Scientist: We have a nanobody set against a response regulatory domain-containing protein from Methanosarcinales. How does the starting design sit? Numbering simply runs along each chain, not by an antibody scheme.
Target: MTRHILIADDEPDIRELMAMFIGACDDDIETHIAENGEIAFEMYRQLAEGGARPDVVIMDLRMPVMDGIEATEKIIGDCPDAKVYVVTAYSDPGLIEEAMNAGAEDVVNKTTGFGEIAEMVRCALES
Starting nanobody: QVQLVESGGGLVQAGGSLRLSCAASRRSDLLVDMAWFRQAPGKEREFVAKINWYGDRTTYGDSVKGRFTISRDNAEYLVYLQMDSLKPEDTAVYYCAALYVERYGGRPRLIEYWGQGTQVTVSS

Predicted structure:
Amino acid sequence: MTRHILIADDEPDIRELMAMFIGACDDDIETHIAENGEIAFEMYRQLAEGGARPDVVIMDLRMPVMDGIEATEKIIGDCPDAKVYVVTAYSDPGLIEEAMNAGAEDVVNKTTGFGEIAEMVRCALES
Amino acid sequence: QVQLVESGGGLVQAGGSLRLSCAASRRSDLLVDMAWFRQAPGKEREFVAKINWYGDRTTYGDSVKGRFTISRDNAEYLVYLQMDSLKPEDTAVYYCAALYVERYGGRPRLIEYWGQGTQVTVSS
């Protein structure tokens, strides 16, 4: 069964690296790319309507147009069962708290490593 | 190793302006973005502004949007923070930060570098 992962990050190189590492975890993973929170929310809805609801969302926080806090709120508001993991650089405690209050499953620093982020996704898919 | 050097801090009257600058050491590693953060006494560090290094995509903290402008000079690995309409609440140590993609044993990894900070004081 194909598992769907939505990756939102405003930096192309980071999106590409995350998709590469996450996609390498399993032949049955399909990754979907959004460059900001607005596109992430729109894509989530369209995938869900099309029967390919994302099993996990990887959400950057500091993005132009719509940040990850707002995008997380909108996704969770539409789909309370959505699994959104916030993955961000330059972490600060206040922004982490806001992300958790918005409904994120967890907040992880991007510097933890792409392999480690991919393993987090793999574990989330098993639960 | 990347070294970040901030400059341009100082004392200014409310309503005034300052321009901060941050110089990064030149590196062959991929620079992803640069950012400004600030920390006032007794408060947590606060996001101010970010600029993606390739492309003019900028992001601002709510408290500074409309008053501060981040910009860059790609050729010199410099980032600037133009601070207008300054308020006493903007008083803080301002830190420059940078995010790089670096390889360790052939595996790419993101690394954060931080400057030592520059003091900005806005008098009422």

Colleague: All three CDR loops touch the target in the model, helped by some framework residues. In CDR1, the binder's D33 hydrogen-bonds to the target's Y90. In CDR2, K50 and R57 form salt bridges with the target's acidic D10 and E11. In CDR3, L99 packs against A89 and Y90, P108 against L17 and F21, and L110 against I14, K110, T111 and F114. Everything here, structures and binding effects alike, is computed rather than measured at the bench, so whether any design really binds is unknown.

Scientist: First step: D33E+P108L, in CDR1 and CDR3. Does the variant lose or gain affinity relative to the parent sequence?

Colleague: It is predicted to lose affinity, so the parent sequence stays. E33 keeps a hydrogen bond to the target's Y90, but the one from the residue 33 backbone goes, and its acid now sits near the acidic D10. L108 still covers L17 and F21 and adds F114. Like-charge repulsion at D10 may outweigh that extra greasy contact, though the pair can't be separated here.

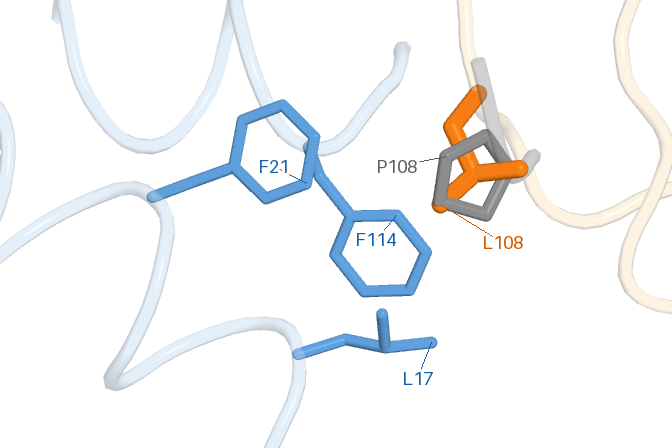
Close-up of P108L with the target's L17, F21 and F114; the old side chain is gray, the new one orange and the target's residues blue. Only one of the repeated predictions is pictured each time, with dashes for its possible hydrogen bonds; some don't hold up in repeat predictions, and the text doesn't count them.

Scientist: Next, from the same parent sequence, K50V+A98N+R109D. Could these changes give a tighter hold?

Colleague: No, a far looser hold is predicted, and the parent sequence stands. The model can't place this variant reliably, so only the old contacts can guide us. K50 in CDR2 pairs with the target's D10 and hydrogen-bonds to the backbone of R62; A98 and R109 in CDR3 only graze the target. Valine carries no charge to pair with D10, which probably hurts, but the three changes came together.

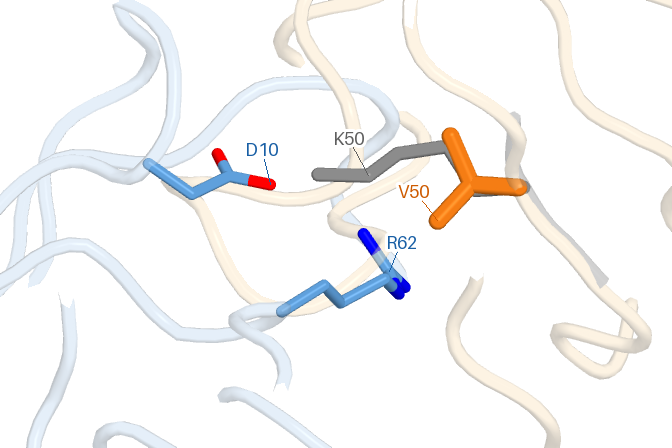
Close-up of K50V, laid onto the earlier design's pose, with the target's D10 and R62.

Scientist: Is A35S+V101T+L110F an upgrade?

Colleague: No, a large downgrade by prediction; the parent sequence is kept. A35 in CDR1 packs on the target's Y90, V101 in CDR3 lies just within reach of L17, and L110 packs among I14, K110, T111 and F114. The new contacts can't be read with confidence. Phenylalanine may be too bulky for the space L110 fills, but no single change can be blamed.

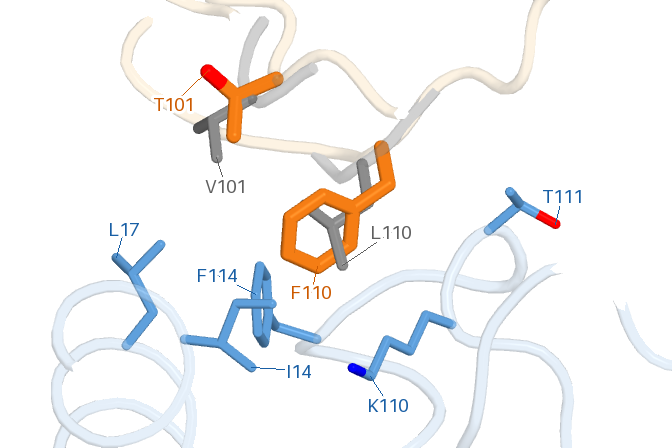
Close-up of L110F and V101T with the target's I14, L17, K110, T111 and F114.

Scientist: Now L30G+D33N+R109K. Can this variant out-bind the parent sequence?

Colleague: It falls far short in the predictions, so nothing is carried forward. L30 in CDR1 has no lasting contact to lose, and R109 has only a marginal one. D33 is the busy residue, bonding to the target's Y90 through both backbone and side chain. Asparagine is similar in size but uncharged, so the lost charge may matter; without a dependable pose, that stays a guess.

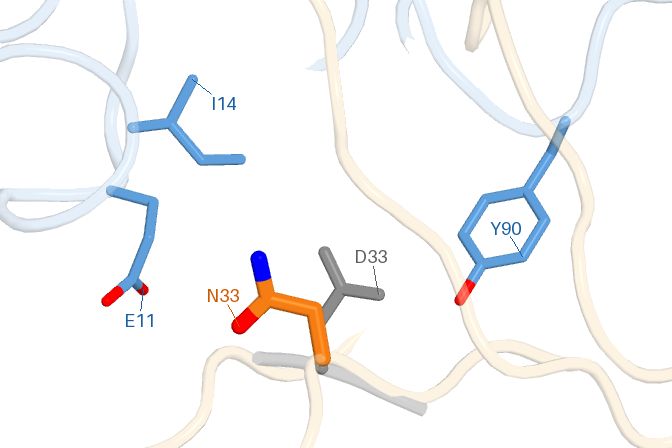
Close-up of D33N, laid onto the earlier design's pose, with the target's E11, I14 and Y90.

Scientist: Does L30N+V32I+E112R improve affinity for the target?

Colleague: No, affinity is expected to drop a long way, and the parent sequence holds. E112 in CDR3 hydrogen-bonds to the target's N109 and to the backbone of Y90, and packs on Y90 and T111. V32 in CDR1 packs on E11. The variant's own pose is too uncertain to read. Arginine reverses the charge at 112 and is longer, a plausible cause, though V32I and L30N came with it.

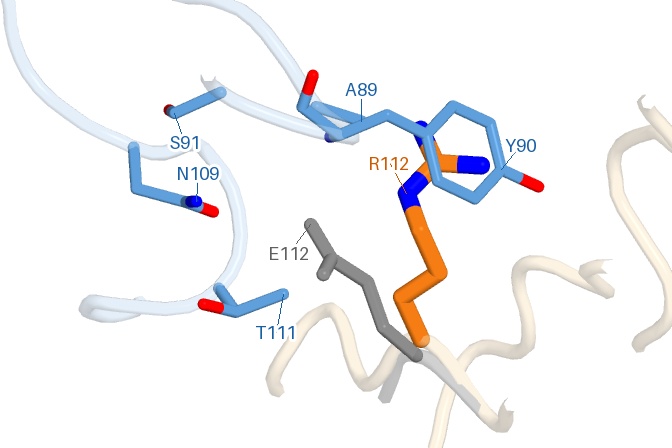
Close-up of E112R, laid onto the earlier design's pose, with the target's A89, Y90, S91, N109 and T111.

Scientist: Characterise D33E+P108L+L110V, which is the first step's pair plus one more change in CDR3.

Colleague: Favourable: binding is predicted to improve, and all three changes join the parent sequence. E33 and L108 make the same contacts as in the first step. V110 still packs on the target's I14, K110 and F114 but gives up T111. Since the pair alone ranked below the same parent, L110V is what turns the result around in this setting. Valine's smaller side chain may simply fit better there.

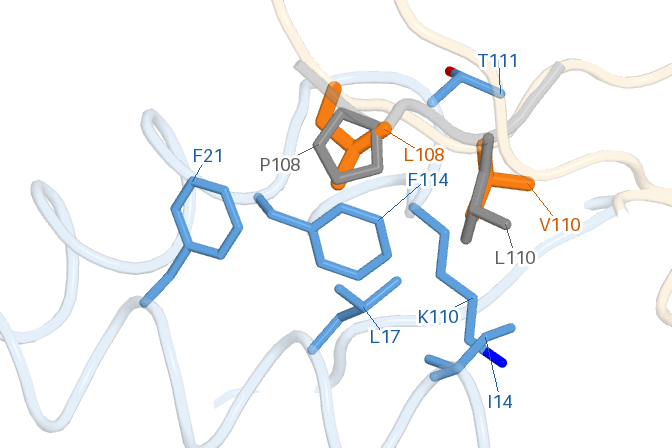
Close-up of L110V and P108L with the target's I14, L17, F21, K110, T111 and F114.

Scientist: From that new parent sequence, L99D+R107Y+E112S, all in CDR3. Gain or loss of affinity?

Colleague: A large loss is predicted, so the parent sequence is unchanged. L99 packs on the target's A89 and Y90, R107 brushes E116, and E112 bonds to the backbone of Y90. No replacement contact can be trusted here. Aspartate puts a charge where a greasy side chain was, a likely problem, but the changes at 107 and 112 may share the blame.

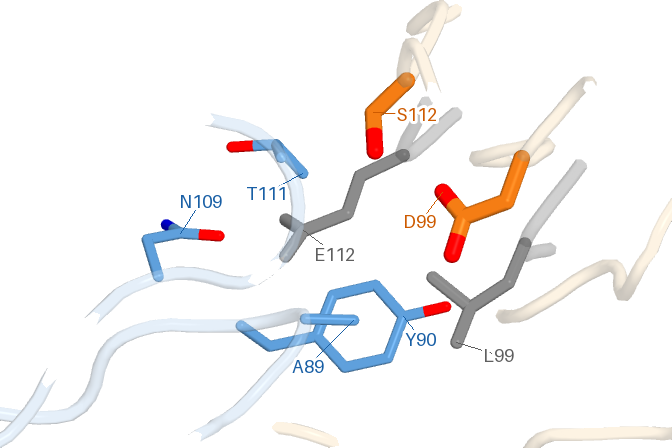
Close-up of E112S and L99D with the target's A89, Y90, N109 and T111.

Scientist: V32I+A98S+R107Y looks milder. Does it tighten the hold?

Colleague: No, the modelled hold is far looser, and the parent sequence remains. I32 keeps the target's E11 and adds D13, while S98 still only skims Y90. Y107 loses R107's light touch on E116. Losing a positive charge beside that acid might contribute, yet these contacts don't really account for so large a drop.

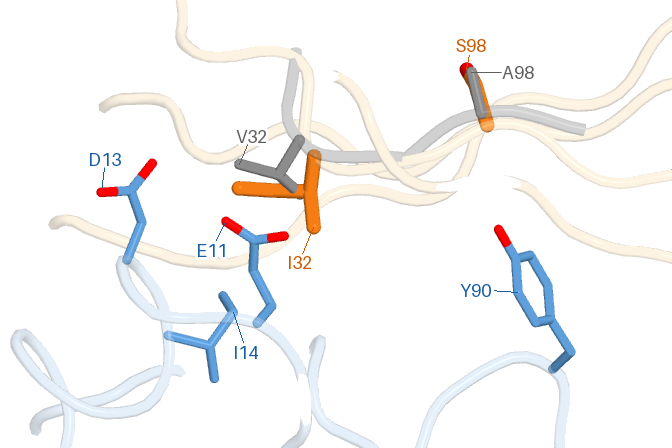
Close-up of V32I and A98S with the target's E11, D13, I14 and Y90.

Scientist: What about N52E+Y54F in CDR2 with V110L in CDR3, the last restoring the original leucine? An upgrade?

Colleague: No, a steep downgrade is predicted; the parent sequence keeps V110. L110 packs on the same target residues as V110, and residue 54 touches nothing before or after. E52 packs on P12 but lies close to E11, as E33 now does. Extra negative charge beside an acidic patch is a reasonable suspect, with V110L not cleared.

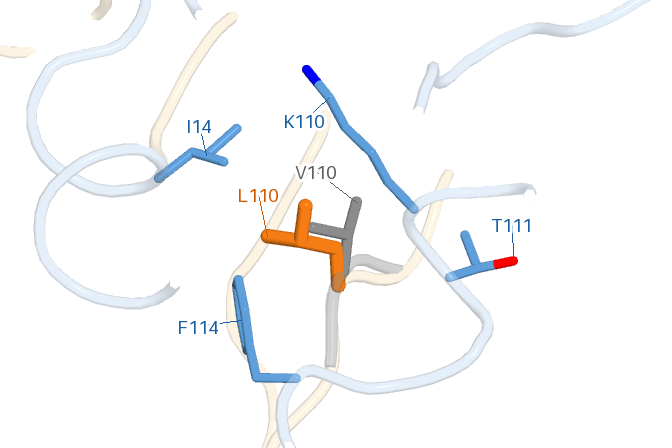
Close-up of V110L with the target's I14, K110, T111 and F114.

Scientist: E33N+L108P+R109K next, with proline returning at 108. Can it out-bind the parent sequence?

Colleague: No, it falls well short by prediction, and the parent sequence stays. L108 packs on the target's L17, F21 and F114 and shares a backbone-to-backbone hydrogen bond with F114; E33 bonds to Y90. The variant has no pose worth reading. Proline's backbone has no hydrogen to offer and its side chain is smaller, so 108 may suffer, but E33N could weigh as much.

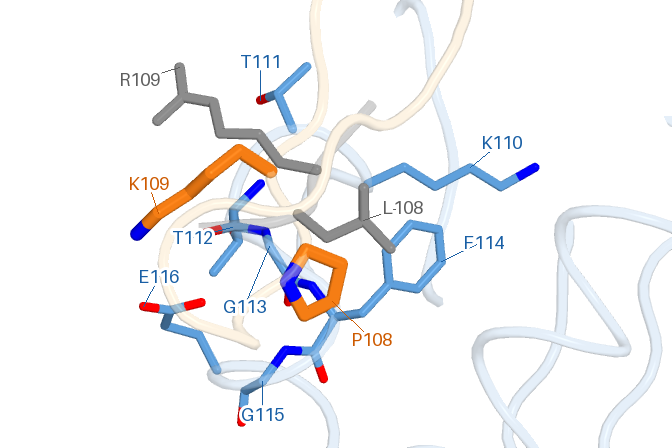
Close-up of L108P and R109K, laid onto the earlier design's pose, with the target's K110, T111, T112, G113, F114, G115 and E116.

Scientist: Does L108Y+R109F, two aromatics side by side in CDR3, improve affinity?

Colleague: No, affinity is predicted to fall sharply, leaving the parent sequence as it was. Y108 keeps every contact L108 had, including the backbone bond with the target's F114, and F109 still makes only glancing contact around T111 to F114. The contacts don't explain the loss.

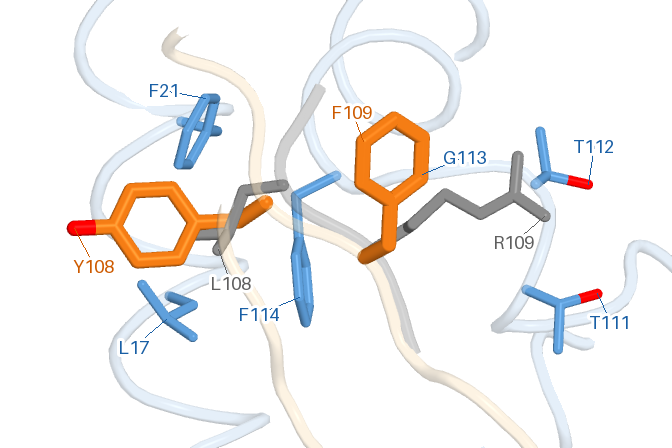
Close-up of L108Y and R109F with the target's L17, F21, T111, T112, G113 and F114.

Scientist: Characterise L99R+R107N.

Colleague: Unfavourable: binding is predicted to suffer badly, and neither change is kept. L99 packs on the target's A89 and Y90, and R107 sits at the edge of E116. The variant's placement is unclear. A long, charged arginine is a poor stand-in for a greasy leucine, which may be the main trouble, though R107N also removes a positive charge near an acid.

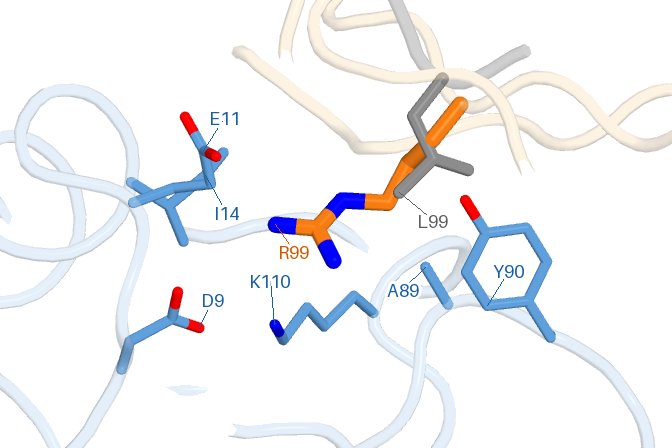
Close-up of L99R with the target's D9, E11, I14, A89, Y90 and K110.

Scientist: N52I+Y54F+R109K: does the variant lose or gain affinity?

Colleague: It gains affinity in the predictions, and all three changes enter the parent sequence. N52 only grazed the target's E11; I52 packs on D10 and E11. F54 comes just near P12, and K109 hydrogen-bonds to the backbone of T111. The larger greasy surface at 52 may help, but the gain belongs to the trio.

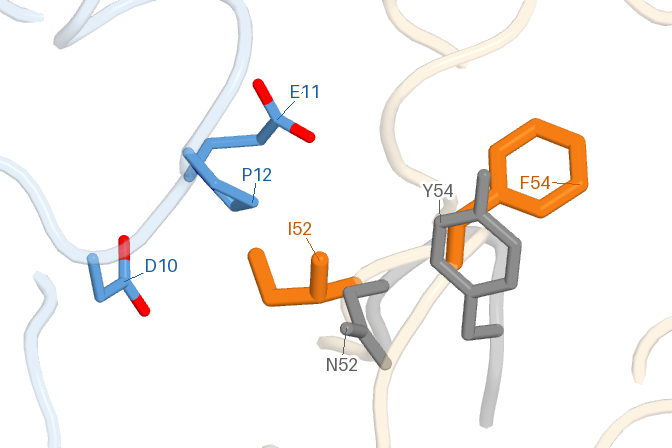
Close-up of N52I and Y54F with the target's D10, E11 and P12.

Scientist: Could I52R+R57N, both in CDR2, hold tighter still?

Colleague: No, a looser hold is predicted, so I52 and R57 stay. R52 packs on the target's E11 and P12. R57 had a salt bridge with E35 and packed on P64, while N57 has only faint contact with D10 and P64. Losing that charge pairing probably costs more than R52 returns, though the two weren't tried apart.

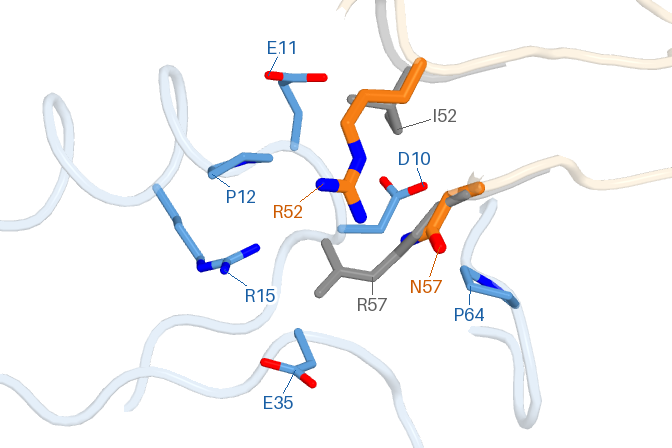
Close-up of I52R and R57N with the target's D10, E11, P12, R15, E35 and P64.

Scientist: And L30N+I111A, in CDR1 and CDR3. An upgrade?

Colleague: Yes, a predicted upgrade, and both changes are carried forward. Neither position has a steady contact with the target before or after, so the contacts can't say why.

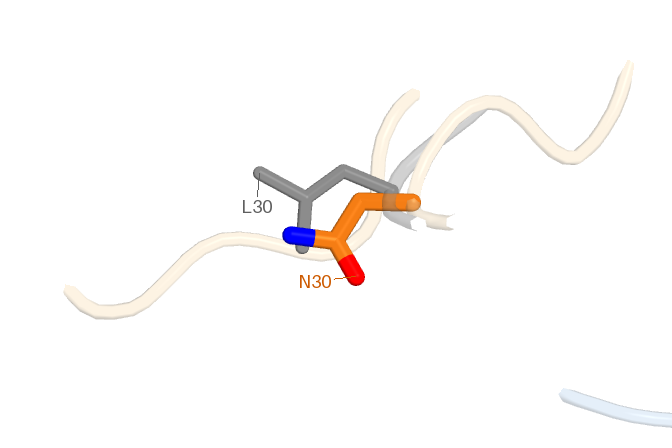
Close-up of L30N, with no target residue close enough to be drawn.

Scientist: Which sequence ends up best?

Colleague: This last one, predicted to be far better than the starting design. It carries L30N, D33E, N52I, Y54F, P108L, R109K, L110V and I111A.
Final nanobody: QVQLVESGGGLVQAGGSLRLSCAASRRSDNLVEMAWFRQAPGKEREFVAKIIWFGDRTTYGDSVKGRFTISRDNAEYLVYLQMDSLKPEDTAVYYCAALYVERYGGRLKVAEYWGQGTQVTVSS

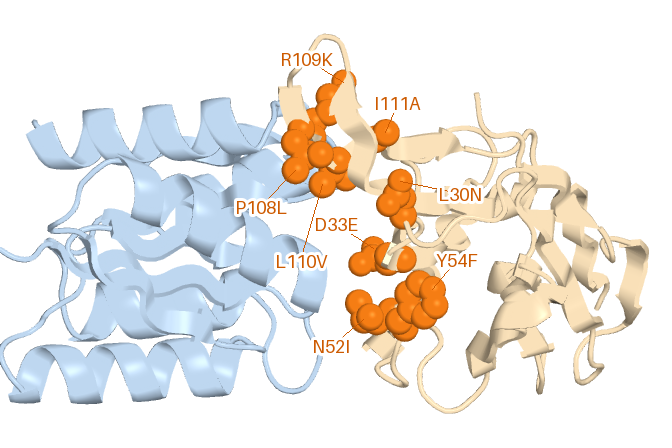
The whole final complex, with the target pale blue, the binder pale orange and the side chains that differ from the start as orange spheres.

Scientist: So what does this target want from a binder?

Colleague: The predictions favor positive charge facing its acidic residues: K50 at D10, R57 at E35 and R107 at E116. Every replacement tried at those three ranked lower, always alongside other changes.

Around Y90, they favor leucine at 99 and glutamate at 112; aspartate or arginine at 99, and arginine or serine at 112, all came in losing groups. At 33, an acid that bonds to Y90 is preferred over asparagine, even though E33 sits uneasily close to D10.

Against L17, F21 and F114, leucine at 108 suits the final design, while proline and tyrosine there fell in losing groups. Beside I14, K110 and F114, valine at 110 has the clearest support. Isoleucine at 52 looks good over D10 and E11, and glutamate there is best avoided. Lysine at 109 is less certain, since it appears in both winning and losing groups.